The target is the Ig-like V-type domain of mouse hyaluronan and proteoglycan link protein 3. The site is a face of β-strands and their adjoining loops, where nonpolar side chains lie among acidic and basic ones.

Target sequence: KLVVETTEESLFSHQGASVTLPCHYHYEPALASPRHVRVKWWKLSENGAPEQDVLVVIGQRHRSFGDYQGRVQLRQDKQQEVSLELRDLRLEDSGRYRCEVIDGLEDESGLVELELR

The starting design is a 92-residue minibinder: MIIVVFDKNGKLAAYVENGKPIYLSKDPKYRKIVETVMKVMDKVIKEFDLGDVDVFVSVQEHTLSLFVIDKNKNVYVRIDKKTGKVEAYELQ

Here is the predicted structure of the unmutated complex.
Amino acid sequence: KLVVETTEESLFSHQGASVTLPCHYHYEPALASPRHVRVKWWKLSENGAPEQDVLVVIGQRHRSFGDYQGRVQLRQDKQQEVSLELRDLRLEDSGRYRCEVIDGLEDESGLVELELR
Amino acid sequence: MIIVVFDKNGKLAAYVENGKPIYLSKDPKYRKIVETVMKVMDKVIKEFDLGDVDVFVSVQEHTLSLFVIDKNKNVYVRIDKKTGKVEAYELQ
Repeated sequence: KLVVETTEESLFSHQGASVTLPCHYHYEPALASPRHVRVKWWKLSENGAPEQDVLVVIGQRHRSFGDYQGRVQLRQDKQQEVSLELRDLRLEDSGRYRCEVIDGLEDESGLVELELR
Repeated sequence: MIIVVFDKNGKLAAYVENGKPIYLSKDPKYRKIVETVMKVMDKVIKEFDLGDVDVFVSVQEHTLSLFVIDKNKNVYVRIDKKTGKVEAYELQ
């Protein structure tokens, strides 16, 4: 079973800073060998604003979108880490983000809240 | 072409194998979703010169997200559920 882990606590930052939105996945029970995953980060719709794709990663390839171009990348410092690094923060970056991990027939996700002060 | 469709909660809702759709969800919207994905993929395969692909579909509130896996390249397709607008991006 694929499990996606994020944080339940809101992340706080300020305009101009950088933040890492944590996301890790693992299997229960653990797999003998790693699987290839597809990862999508997106910002949920709220206050009339539509859903916004942020970053899509499949294998070694990726694409960032919209106002996030040039400001995001996947952080993979640890095995099975798919955290989002978001730089040059803007007030409109506040909101709820979802980390989605797909590995064939399982599709799991976690929520991360970001609030700029 | 293999197509796998997940619902909003990540549960398998439908799949297509050898051109035959199988619906696991009773919600009638998945027939329309599968038909839409198949039509869109006909165009995407031609546009990006793809071979045999695996397609994973995530159903969101406003969007269908298609993760398209070809032997040589990967394509992300976004379909707006309200307008029907299709955007396709080759990943780098």

The binder meets this face mainly through its own strands. At the center are the target's Val56, Ile58 and Ile102, bordered by basic Arg38, Lys40 and Arg61 and acidic Glu51, Asp53 and Asp107. All structures and binding effects described here come from computation, and none has been measured at the bench. Each step makes one edit to the baseline, the best design up to that point.

## Step 1: Position 78

Changing the binder's arginine 78 to phenylalanine gives a far poorer predicted binder. Arg78 lies on strand 6, where it rests against the target's Asp53 and forms a salt bridge with it. With phenylalanine, the complex cannot be modelled reliably, so there are no new contacts to read. A plausible cause is that the aspartate loses its charge partner and faces a nonpolar ring. The baseline keeps Arg78.

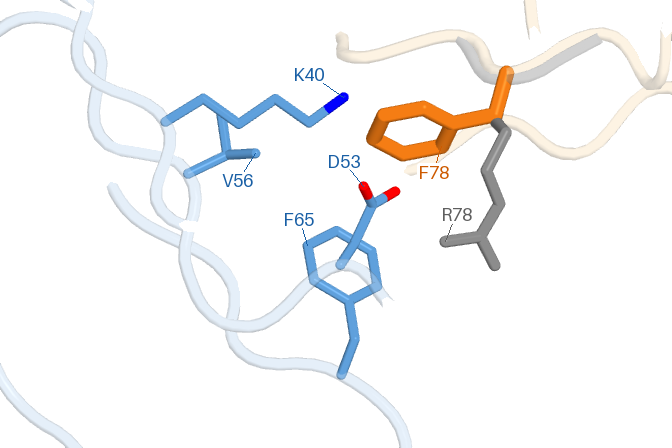
Arginine 78 to phenylalanine, overlaid on the earlier pose near the target's Asp53, with the old side chain gray, the new one orange and target residues blue. The close-ups each come from a single predicted structure, whose polar contacts are dashed; a bond that most other predictions lack is treated as absent in the text.

## Step 2: Position 67

Replacing phenylalanine 67 with glutamine is expected to hurt. From strand 5, the ring reaches the target's Arg38, Lys40, Val56, Ile58 and Ile102. Glutamine touches only Ile58, and the binder's Leu91 also loses the target's Val56. A polar amide probably suits this largely nonpolar patch poorly, and the edit is dropped.

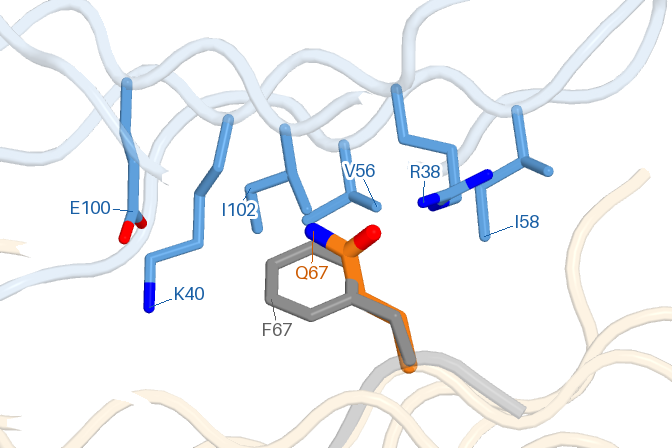
Phenylalanine 67 to glutamine, with the target's Val56, Ile58 and Ile102.

## Step 3: Position 72

The edit asparagine 72 to phenylalanine leaves predicted binding about the same. This loop residue hydrogen-bonds to the target's Arg61 through its backbone, both before and after. The side chain apparently matters little to the interface, and the baseline keeps Asn72.

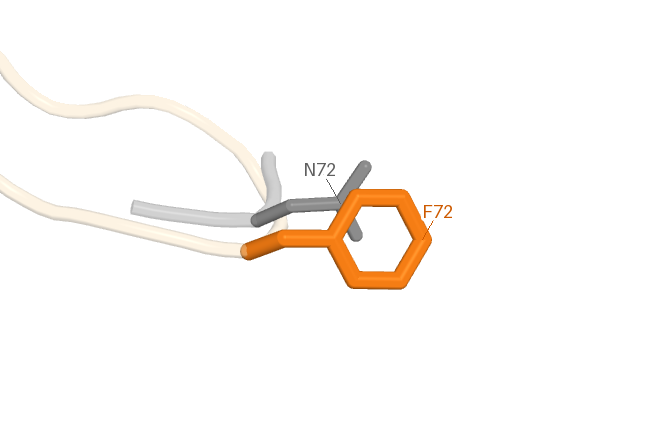
Asparagine 72 to phenylalanine, with no target residue near enough to be drawn.

## Step 4: Position 60

Changing glutamine 60 to valine makes no appreciable difference to predicted binding. The loop glutamine hydrogen-bonds to the target's Lys40 and Glu51 and lies against Trp42, whereas valine only grazes Lys40 and Glu51. Those bonds may be worth little because water can replace them, or because other binder residues engage the same partners. Gln60 stays.

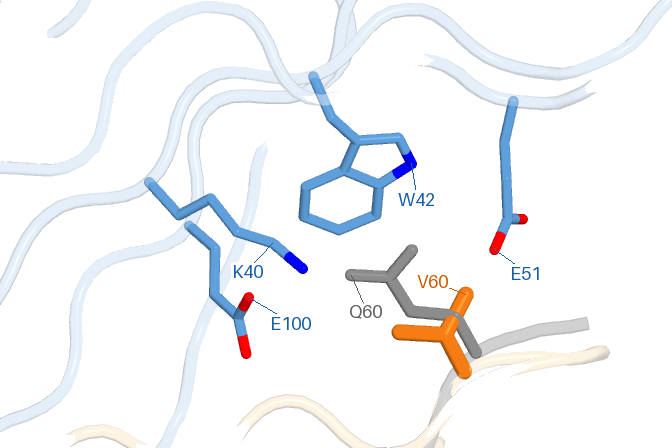
Glutamine 60 to valine, with the target's Lys40, Trp42 and Glu51.

## Step 5: Position 6

With phenylalanine 6 changed to leucine, the design is predicted to bind much more weakly. Phe6, on strand 1, covers the target's Ile102, Leu105, Glu106 and Asp107. Leucine retains these contacts except for Ile102. Being nonpolar is therefore not enough here, and the ring's reach and flat surface seem to matter. Phe6 is retained.

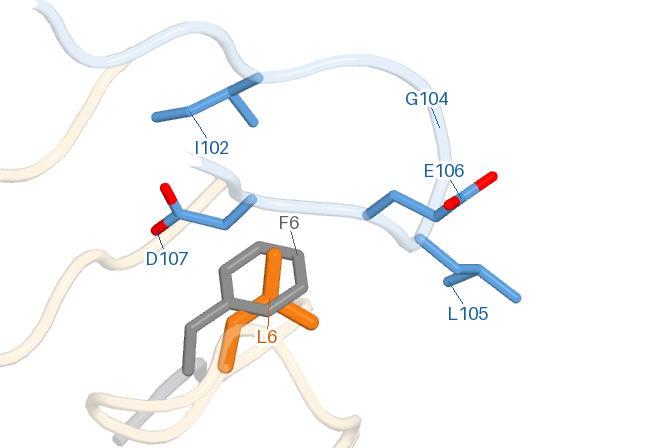
Phenylalanine 6 to leucine, with the target's Ile102, Leu105, Glu106 and Asp107.

## Step 6: Position 67

Swapping phenylalanine 67 for histidine is expected to hurt badly. Histidine still meets the target's Arg38 and Ile58 but gives up Lys40, Val56 and Ile102, and the binder's Arg78 packs less closely on the target's Asp53. As with glutamine, polar atoms in a nonpolar patch are the likely problem, and being a ring does not compensate. The baseline is unchanged.

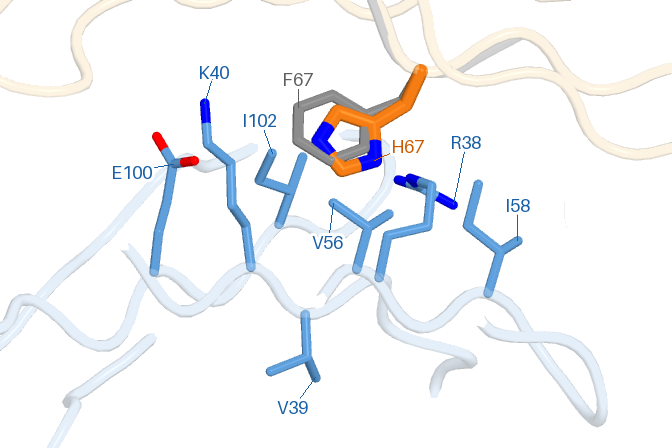
Phenylalanine 67 to histidine, with the target's Arg38, Lys40, Val56, Ile58 and Ile102.

## Step 7: Position 74

Changing asparagine 74 to aspartate yields a better predicted binder. On strand 6, the asparagine sits against the target's Ile58 and hydrogen-bonds to Arg61. Aspartate has nearly the same shape and keeps the Ile58 contact, while its charge turns the hydrogen bond into a salt bridge. The gain probably comes from adding attraction without disturbing the fit. Asp74 enters the baseline.

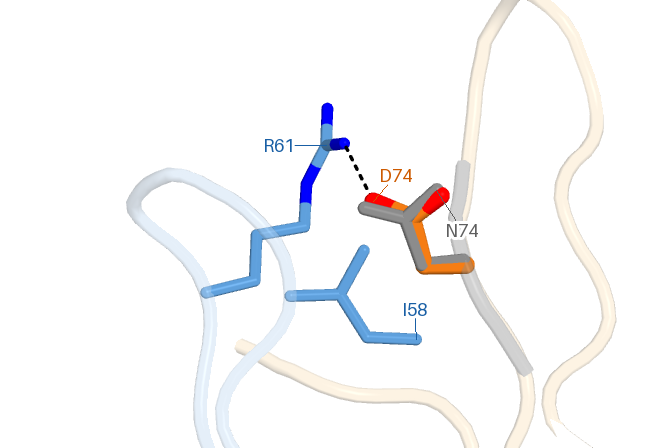
Asparagine 74 to aspartate, with the target's Ile58 and Arg61.

## Step 8: Position 76

The edit tyrosine 76 to methionine is predicted to weaken binding. This strand 6 tyrosine does two jobs: it packs against the target's Lys40, Asp53, Val56 and Phe65, and its hydroxyl hydrogen-bonds to Lys40 and Asp53. Methionine keeps only Val56, suggesting that the spot needs the ring, its polar tip or both. Elsewhere, the binder's Glu61 gains a hydrogen bond to the target's Ser45, while its Leu91 loses Val56. Tyr76 stays.

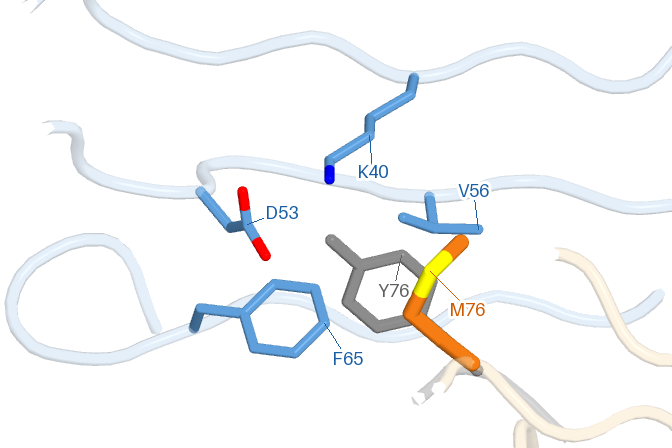
Tyrosine 76 to methionine, with the target's Lys40, Asp53, Val56 and Phe65.

## Step 9: Position 10

Replacing glycine 10 with asparagine is expected to help. Lacking a side chain, this loop glycine scarcely reaches the target's Asp107. Asparagine hydrogen-bonds to Asp107 and Ser109 and lies against Asp107 and Glu108. A neutral amide plausibly suits this acidic edge because it can donate hydrogen bonds without bringing a negative charge. The binder's Thr63 and Ser65 also gain contacts, with the target's Glu51 and Lys40 respectively. Asn10 joins Asp74 in the baseline.

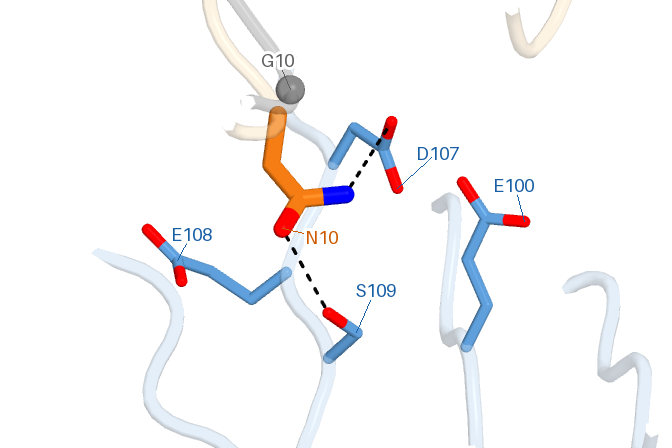
Glycine 10 to asparagine, with the target's Asp107, Glu108 and Ser109.

## Step 10: Position 67

With phenylalanine 67 changed to leucine, predicted binding is essentially unchanged. Of the ring's partners on the target, leucine keeps only Arg38, while small gains and losses occur elsewhere. Giving up so much packing at no evident cost suggests that glutamine and histidine suffer more from their polarity than from their lost contacts. The baseline keeps Phe67.

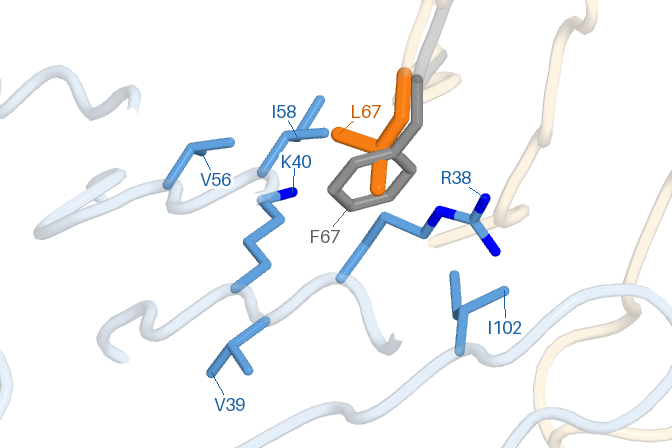
Phenylalanine 67 to leucine, with the target's Arg38, Val56, Ile58 and Ile102.

## Step 11: Position 91

Changing leucine 91 to tyrosine makes a much poorer predicted binder. Leu91, in the binder's tail, nestles among the target's Val56, Ile58, Arg61, His62 and Arg63. Tyrosine loses Arg63 and adds a backbone hydrogen bond to Arg61. Farther away, the binder's Phe6 loses the target's Ile102, and its Ile69 trades Ile58 for Arg38. The larger ring may fit poorly and shift the binder. Leu91 remains.

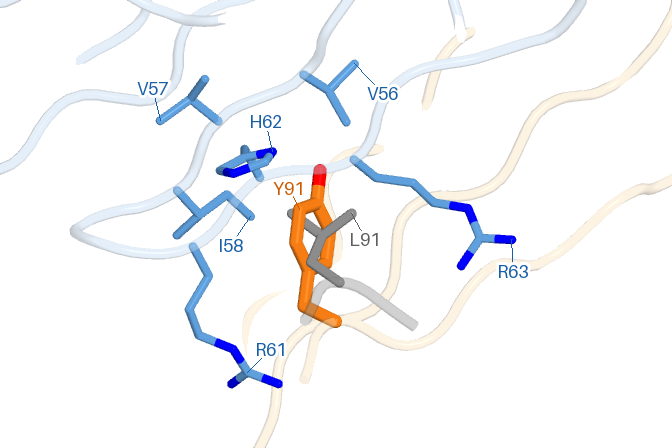
Leucine 91 to tyrosine, with the target's Val56, Ile58, Arg61, His62 and Arg63.

## Step 12: Position 67

The edit phenylalanine 67 to methionine is expected neither to help nor to hurt. Methionine holds on to the target's Arg38, Lys40 and Ile58 but misses Val56 and Ile102, with some reshuffling of contacts elsewhere. Like leucine, it is nonpolar and no bulkier than phenylalanine, which may be all this position requires. It is not carried forward.

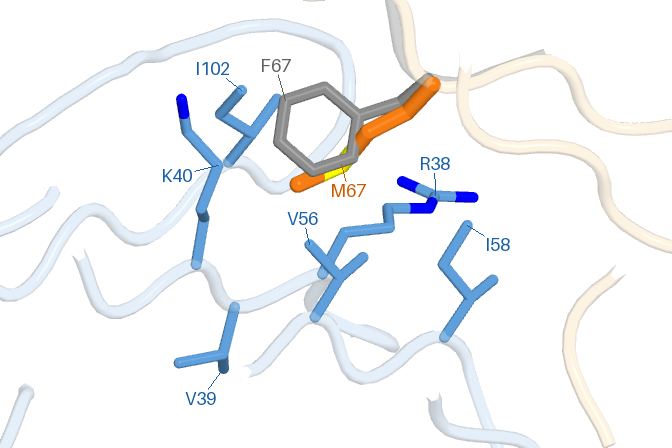
Phenylalanine 67 to methionine, with the target's Arg38, Lys40 and Ile58.

## Step 13: Position 67

Changing phenylalanine 67 to tryptophan is predicted to make binding far weaker. Tryptophan touches the same target residues as phenylalanine, so its own contacts do not explain the result. Its bulk may unsettle the surroundings: the binder's His62 and Arg78 lose hydrogen bonds to the target, although its Gln60 and Glu61 gain others. Phe67 is kept.

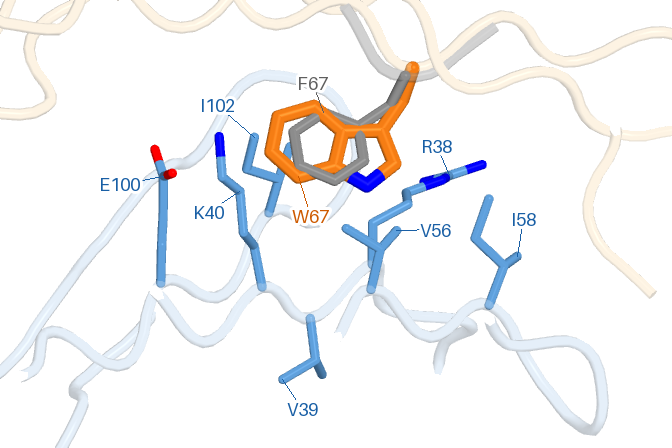
Phenylalanine 67 to tryptophan, with the target's Arg38, Lys40, Val56, Ile58 and Ile102.

## Step 14: Position 69

With isoleucine 69 changed to glutamate, the design is predicted to bind more tightly. In the baseline, this strand 5 isoleucine touches only the target's Ile58. Glutamate preserves that contact, lies along Arg38 and forms a salt bridge with it. Its carbon stem probably supplies enough packing while its tip pairs with the positive charge. The baseline takes on Glu69.

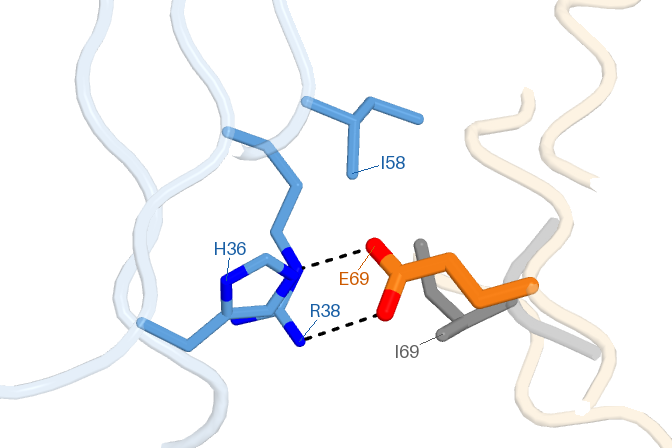
Isoleucine 69 to glutamate, with the target's His36, Arg38 and Ile58.

## Step 15: Position 91

Replacing leucine 91 with threonine is expected to hurt greatly. The shorter, more polar side chain keeps the target's Arg61 and His62 but loses Val56, Ile58 and Arg63. Across the interface, the binder's Asn10 switches hydrogen-bond partners and its Phe56 loses the target's Ile102. Where tyrosine seems too large, threonine seems to leave the hollow underfilled. The edit is discarded.

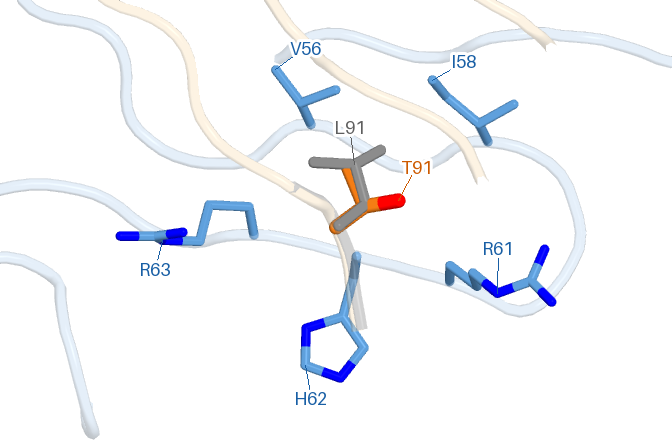
Leucine 91 to threonine, with the target's Val56, Ile58, Arg61, His62 and Arg63.

## Step 16: Position 6

The edit phenylalanine 6 to arginine gives a poorer predicted binder. Arginine lies against the target's Leu105 and Glu106 and hydrogen-bonds to the Leu105 backbone, but loses Ile102 and Asp107. The binder's nearby Asn10 also rearranges its contacts. Both replacements for Phe6 miss Ile102, and the new hydrogen bond or the acidic surroundings may explain why arginine costs less than leucine. Phe6 stays.

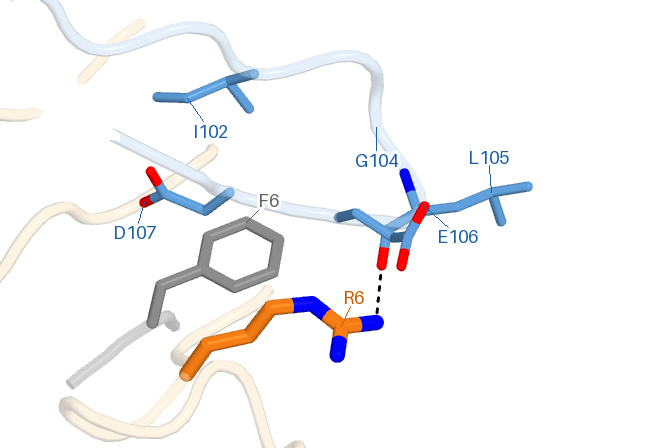
Phenylalanine 6 to arginine, with the target's Ile102, Leu105, Glu106 and Asp107.

## Step 17: Position 91

Changing leucine 91 to arginine is predicted to weaken binding sharply. No trustworthy arrangement of the complex emerges, so the explanation rests on leucine's surroundings. A long, positive side chain would have to sit beside the target's nonpolar Val56 and Ile58, close to the like charges of Arg61 and Arg63. The baseline keeps Leu91.

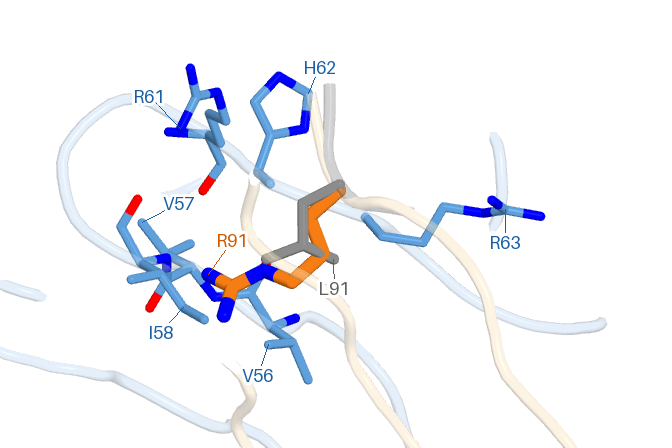
Leucine 91 to arginine, overlaid on the earlier pose with the target's Val56, Ile58, Arg61 and Arg63.

## Step 18: Position 76

With tyrosine 76 changed to glutamate, the design is a far poorer predicted binder. Glutamate forms a salt bridge with the target's Lys40 and still touches Val56, but it loses Phe65 and brings negative charge close to Asp53. The binder's Asn10 and His62 also lose hydrogen bonds. Repulsion added to the loss of the ring may be why this costs more than methionine. Tyr76 is retained.

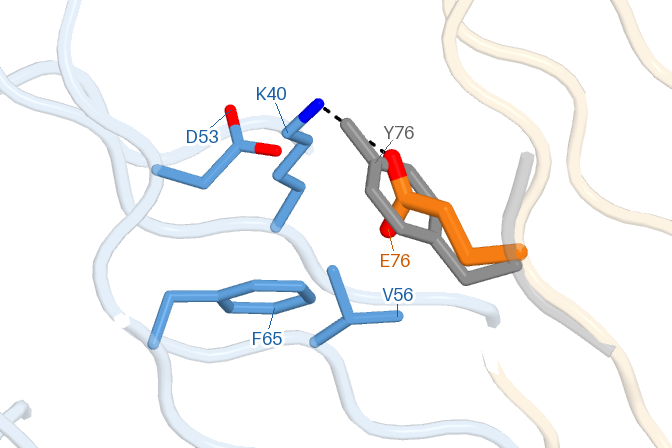
Tyrosine 76 to glutamate, with the target's Lys40, Asp53, Val56 and Phe65.

## The resulting design

The best design overall is the one from step 14, which combines asparagine 74 to aspartate, glycine 10 to asparagine and isoleucine 69 to glutamate. It is predicted to bind far more tightly than the starting design, and its interface is modelled with confidence.

Final sequence: MIIVVFDKNNKLAAYVENGKPIYLSKDPKYRKIVETVMKVMDKVIKEFDLGDVDVFVSVQEHTLSLFVEDKNKDVYVRIDKKTGKVEAYELQ

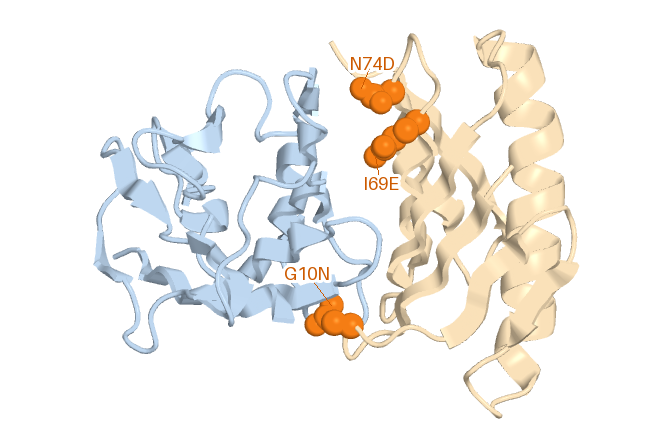
The whole final complex, with the target pale blue, the binder pale orange and the side chains that differ from the start as orange spheres.

## What the predictions favor

The predictions favor well-fitted packing at the center, with matched polar partners around it. The binder's Phe6 covers the target's Ile102 and Leu105, and its Leu91 fills the hollow beside Val56 and Ile58. Its Tyr76 offers both a ring and a hydroxyl to the target's Lys40 and Asp53, while its Arg78 pairs with Asp53. Every replacement tried at these positions is expected to hurt. Binder position 67 needs a nonpolar side chain of moderate size, with phenylalanine, leucine and methionine faring about equally.

Around this core, the predictions favor acidic side chains at binder positions 69 and 74, facing the target's Arg38 and Arg61, and asparagine at position 10, beside the target's Asp107 and Ser109. Binder positions 60 and 72 each tolerate the one substitution tried.

They disfavor polar or oversized side chains at binder position 67, loss of the ring at 6 or 76, a bulkier, shorter or positively charged side chain at 91, and removal of the charge at 78. A new salt bridge looks useful when it preserves packing and keeps clear of like charges, such as the target's Asp53 beside binder position 76.